A nanobody against a HicB family antitoxin

A leucine on a loop of the target lay at the heart of this site, with residues from both CDR1 and CDR3 of the starting nanobody gathered around it. The target was a HicB family antitoxin from a type II toxin-antitoxin system of Chitinophagaceae. Every structure and outcome here was computed, and none was checked by experiment.

The target sequence was: MKKKPLIVVVEASSTGFGTWSEDLPGITGYAKTIPEAKKDFADALQAVLDVNAEEGTPDPALNDGNFEYIYKYDLPSIFAHFGMLDVTNFAKRIGLNASLLRQYKAGLAIASERQKKRIEKGLHDLGQELLNVRL

The starting nanobody was: QVQLQESGGGLVQAGGSLRLSCAASGTSVSTNASGWYRQAPGKEREFVAAINVLGSTDYADSVKGRFTISRDNAKNTVYLQMNSLKPEDTAVYYCAVSERHFGGRKYSFYWGQGTQVTVSS

Residues were numbered sequentially along each chain, without an antibody numbering scheme. Each mutant was made from the running best, initially the starting nanobody.

The first mutation was L54F in CDR2, where the leucine rested against target A12 and F17. The mutant ranked lower. It could not be placed reliably on the target, so a poor fit for the larger ring was only a guess.

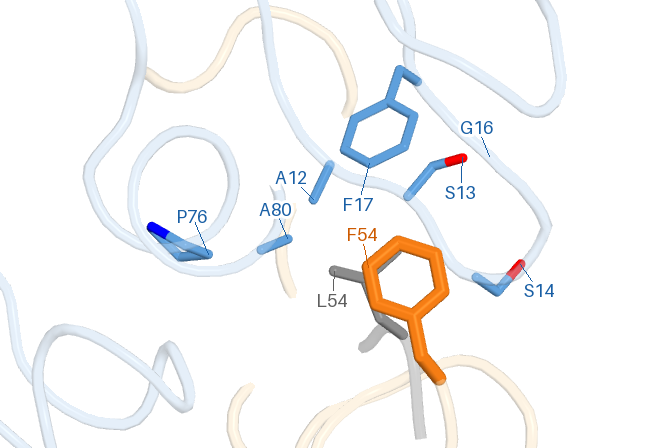
L54F near target A12 and F17, with the old side chain gray, the new one orange and target residues blue. The close-ups each come from a single predicted structure, whose polar contacts are dashed; some don't hold up in repeat predictions, and the text doesn't count them.

R100K changed a CDR3 arginine that formed salt bridges with target E11 and D74, lay against E11 and hydrogen-bonded to the A12 backbone. This mutant was predicted to bind better and became the running best. Lysine kept both salt bridges but neither of the other contacts, and binder G104 lost its backbone hydrogen bond to target E11. The contacts did not explain the gain.

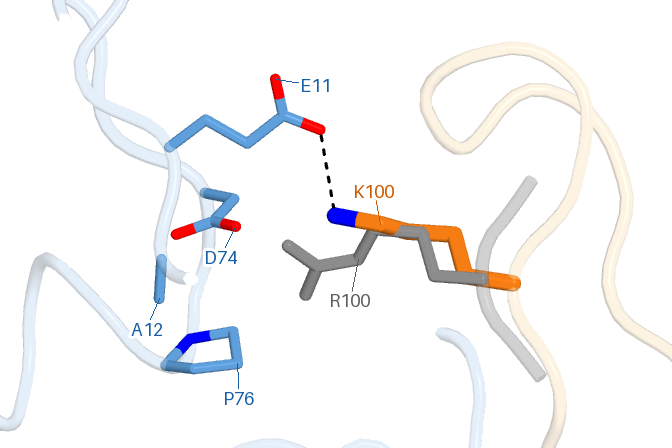
R100K beside target E11, A12 and D74.

A33V enlarged a CDR1 alanine that sat against target G107 and the central leucine, L108. The result was a far poorer predicted binder, with no dependable pose. Perhaps there was no room for a branched side chain so near the target's loop.

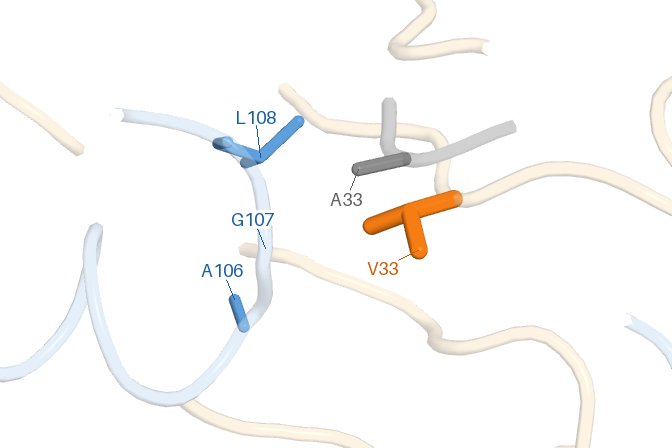
A33V beside target A106, G107 and L108.

L54R put a charge where the leucine met target A12 and F17. It ranked lower. Arginine still touched F17 and hydrogen-bonded to the target's G16 backbone, but both it and binder V53 lost A12, and binder D58 lost a salt bridge to target K105. The new bond apparently did not make up for these losses.

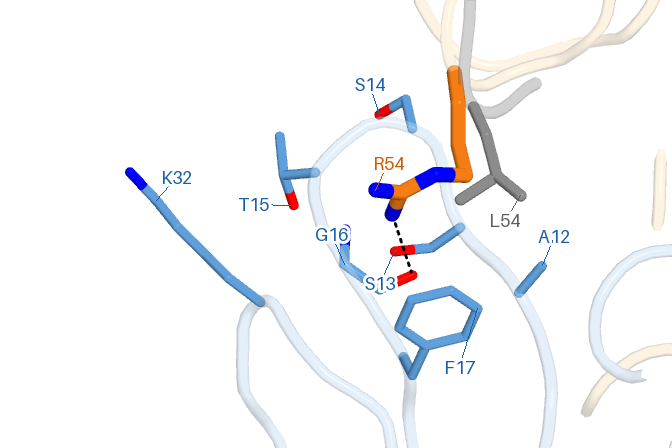
L54R near target A12, G16 and F17.

N52K replaced a CDR2 asparagine lying against target A106. The mutant was predicted to bind far worse and had no convincing placement. Lysine's length, or its charge near target K105, may have been responsible.

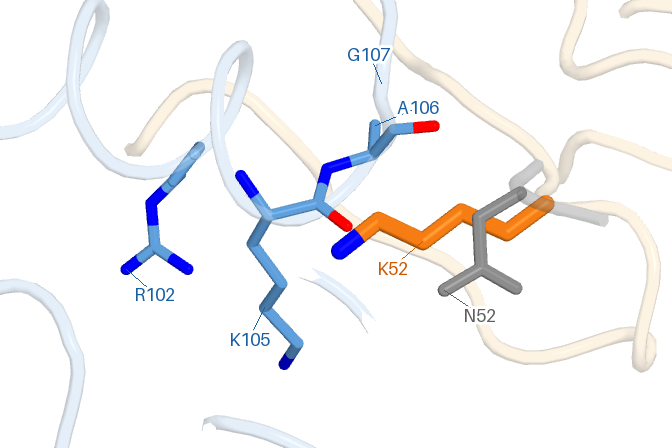
N52K laid onto the earlier design's pose, near target R102, K105 and A106.

N52M offered the same target alanine an uncharged, hydrophobic partner. It too ranked far lower, again without a reliable pose. Since both long side chains fared badly, crowding seemed a likelier cause than charge alone.

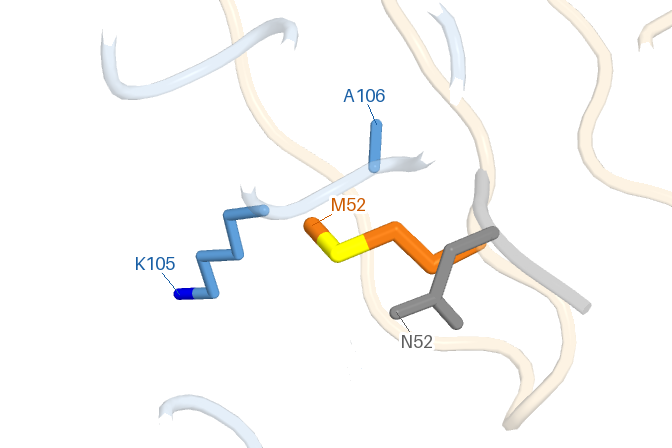
N52M beside target K105 and A106.

A33Y brought an aromatic ring to the alanine's place against target G107 and L108. Predicted binding was far worse, and the pose was uncertain. Together with valine, this suggested a space suited to a very small residue.

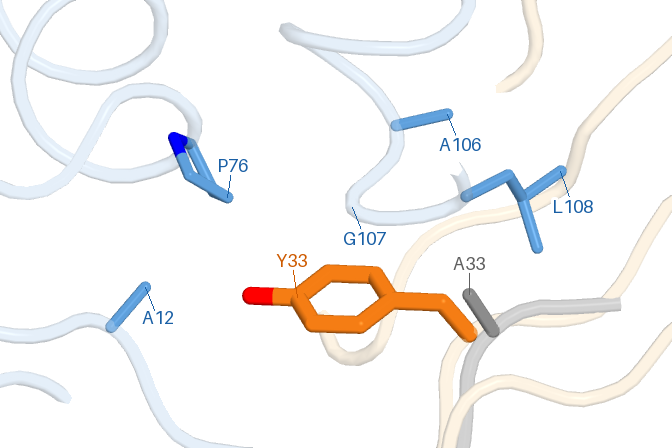
A33Y near target A106, G107 and L108.

S34M lengthened a CDR1 serine that only grazed target L108. The ranking hardly moved, and the mutation was not kept. Methionine made no more of that contact than serine had, while binder F109 slipped off target I110.

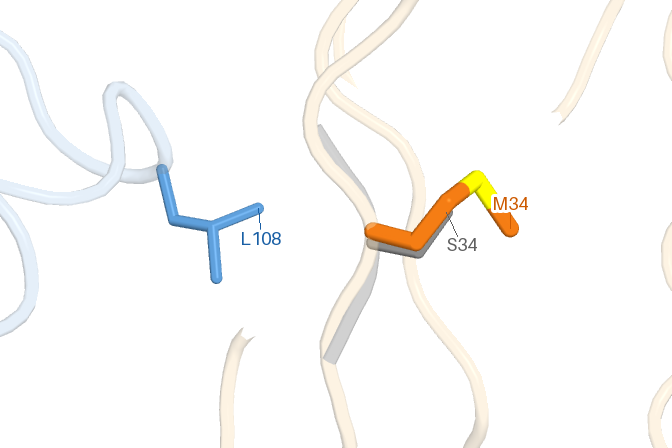
S34M with target L108.

D58G, Y59K and Y107F came together. In CDR2, D58 had formed salt bridges with target R102 and K105, and the Y59 backbone had hydrogen-bonded to R102; in CDR3, Y107 had leaned on target I110. The combination was a far poorer predicted binder. No trustworthy pose emerged, and although losing the acid was a plausible cause, the three effects could not be separated.

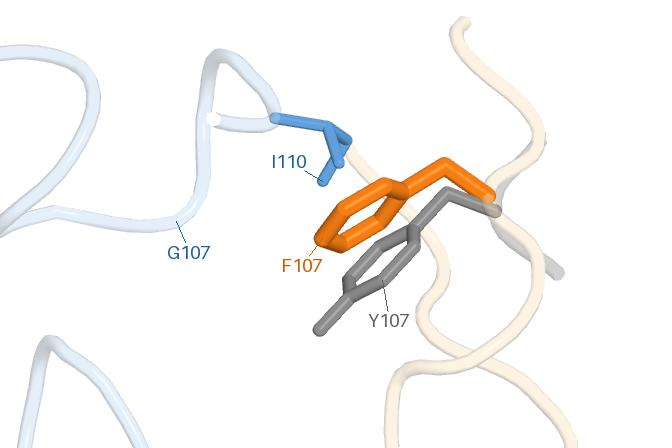
Y107F laid onto the earlier design's pose, beside target G107 and I110.

Another mutant combined N52G, V53L and R105G. Binder N52 had touched target A106, V53 had rested on target A12 and S13, and R105 in CDR3 had no steady partner. It ranked higher, and all three mutations entered the running best. G52 only brushed A106, but L53 kept valine's contacts and added a backbone-to-backbone hydrogen bond with that alanine. The G105 backbone bonded to target E11, while binder K100 reached target A12 and binder F102 met target E11 and G18. The glycines may have let both loops settle closer, though no single mutation could take the credit.

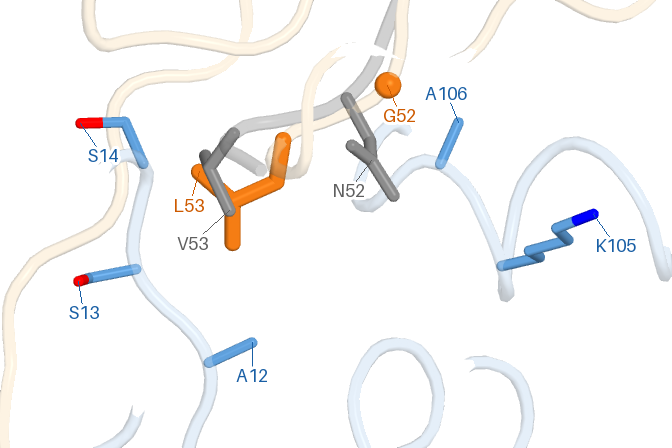
V53L and N52G near target A12, S13 and A106.

K100P, G104S and G105P were then made together in CDR3. K100 had touched target A12 and paired with E11 and D74, G104 had skimmed target E11 and W20, and G105 had its backbone bond to E11. The mutant was predicted to bind worse. The salt bridges and that bond disappeared, S104 made little contact, and binder L53 left target A12 and S13. Proline has neither a charge nor a backbone NH, which could account for the lost bonds, but no mutation was tested alone.

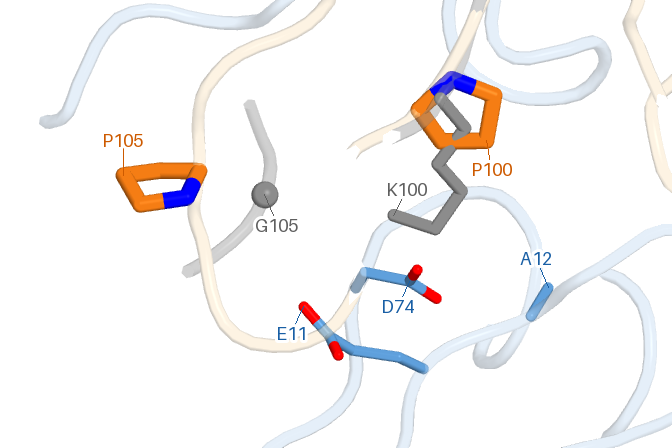
K100P and G105P near target E11, A12 and D74.

D58G, now on its own, removed the aspartate that lay against target R102 and paired with its charge. This gave a poorer predicted binder. Glycine scarcely reached the arginine, suggesting that an acid was useful opposite this basic stretch of helix.

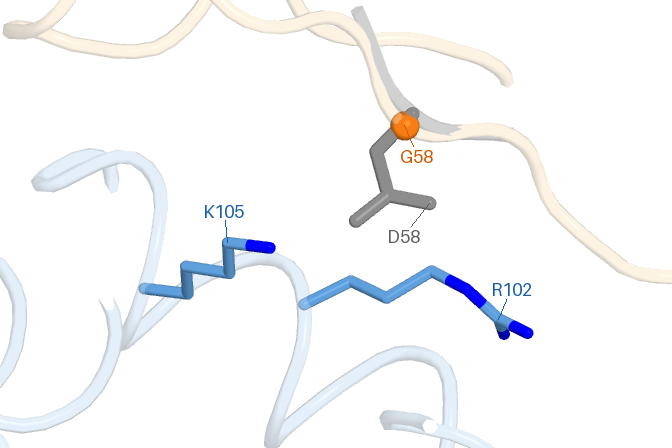
D58G beside target R102 and K105.

F109D swapped in an acid for a CDR3 ring that covered target L108, A109 and I110. The mutant ranked lower. Aspartate made only glancing contact with L108, and hydrogen bonds from binder S98 to target G107 and from binder G105 to target E11 were lost. A short, charged group was probably a poor match for this hydrophobic patch.

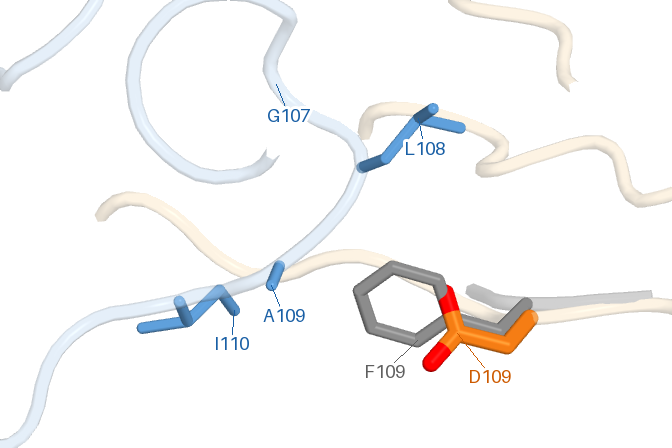
F109D near target L108, A109 and I110.

G104L added a side chain where the CDR3 glycine had barely reached target E11 and W20. It made a better predicted binder and became the running best. Leucine settled against target V9 and D74, although binder K100 lost target A12 and its salt bridge to D74, and binder F102 left target E11. The new packing apparently outweighed those losses.

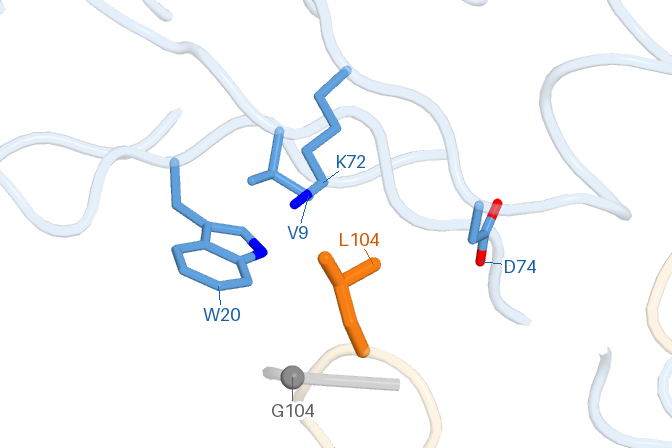
G104L among target V9, W20, K72 and D74.

A50V enlarged a CDR2 alanine in faint contact with target A106 and L108. Predicted binding was about the same, so alanine stayed. Valine pressed against both residues, and binder Y37 and F47 also reached L108. However, F47 left target S99 and R102, and binder D58 lost its salt bridge to target K105, so gains and losses may have cancelled.

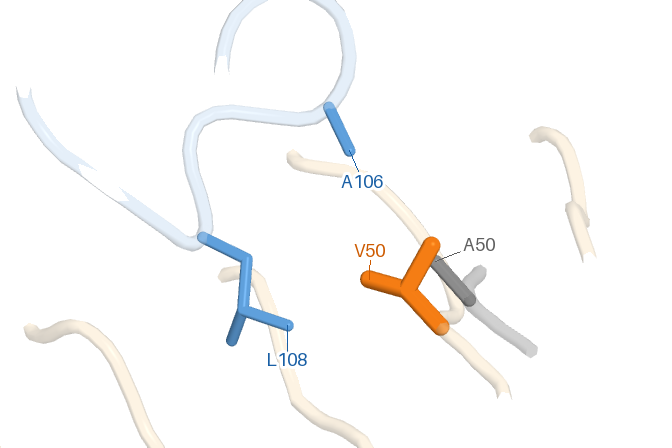
A50V beside target A106 and L108.

L104H placed a polar ring where leucine lay on target V9 and D74. It was predicted to bind worse. Histidine lay on target W20 instead, and binder L54 lost target P76. Binder K100 regained its salt bridge to D74, which suggested that leucine's packing was worth more than that ion pair.

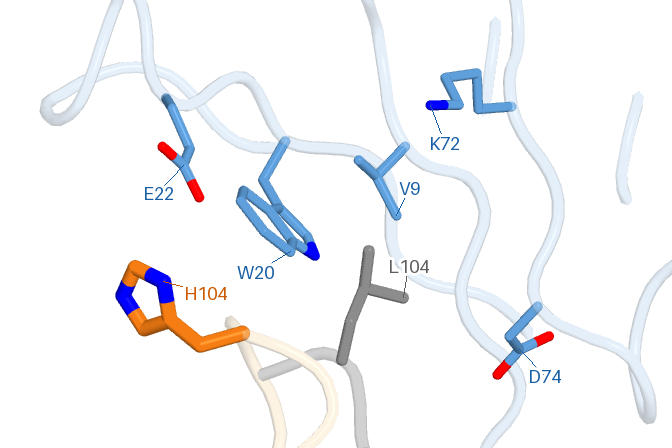
L104H near target V9, W20 and D74.

S34L returned to the serine at the edge of target L108. The mutant ranked about level and was not carried forward. Binder L104 gained contact with target W20, but L34 hardly met L108. As with methionine, the side chain seemed poorly placed to contribute.

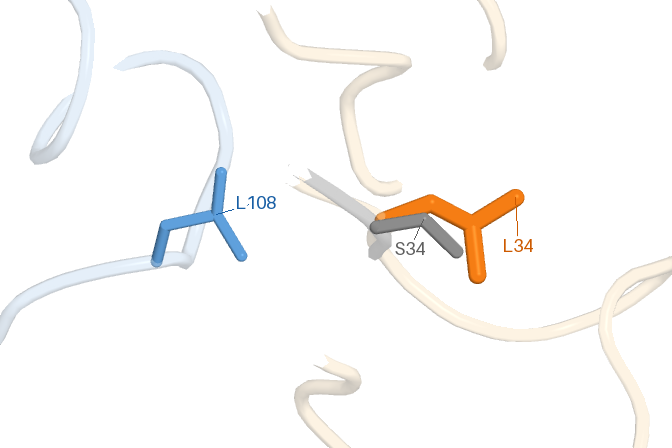
S34L with target L108.

A33P replaced the alanine resting on target L108. This mutant ranked lower. Proline touched target A106 and G107 as well as L108, but binder F102 lost target W20, and binder L104 lost target V9 and D74. Extra bulk here may have shifted CDR3 away, in keeping with the crowding suspected for valine and tyrosine.

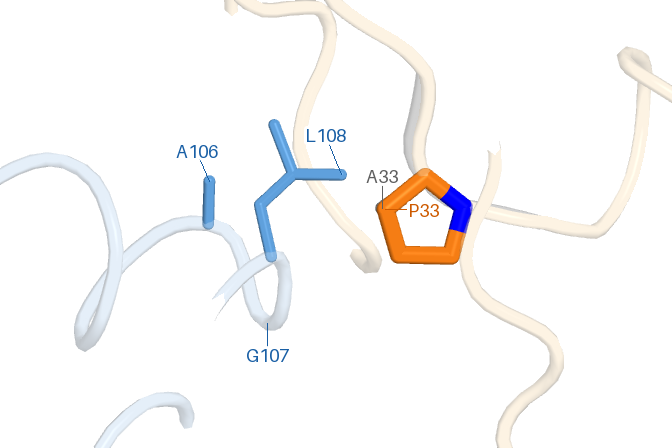
A33P beside target A106, G107 and L108.

The best design overall carried N52G, V53L, R100K, G104L and R105G. It was predicted to bind far better than the starting nanobody, with a confidently modelled interface.

Its sequence was: QVQLQESGGGLVQAGGSLRLSCAASGTSVSTNASGWYRQAPGKEREFVAAIGLLGSTDYADSVKGRFTISRDNAKNTVYLQMNSLKPEDTAVYYCAVSEKHFGLGKYSFYWGQGTQVTVSS

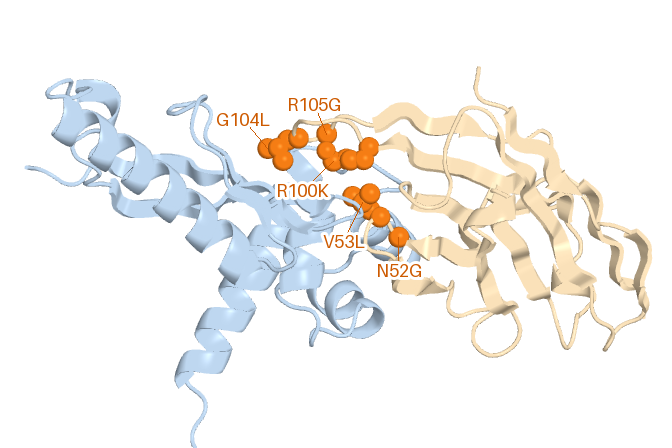
The whole final complex, with the target pale blue, the binder pale orange and side chains that differ from the start as orange spheres.

Around the target's L108 loop, the predictions favored a small alanine at binder position 33 and a hydrophobic ring at 109. In CDR2 they favored leucine at 54 against target A12 and F17, an acid at 58 facing target R102 and K105, and G52 with L53, which arrived as a set with G105. Toward the target's strands, they favored lysine at 100 for target E11 and leucine at 104 for target V9. Framework residues Y37, F47 and D61 also met the target's helices, though none was varied.

Larger side chains at binder positions 34 and 50 brought no predicted gain. The changes to avoid, by these predictions, were added bulk at 33, long side chains at 52, phenylalanine or arginine at 54, loss of the acid at 58, histidine at 104, aspartate at 109, and the proline-containing combination in CDR3.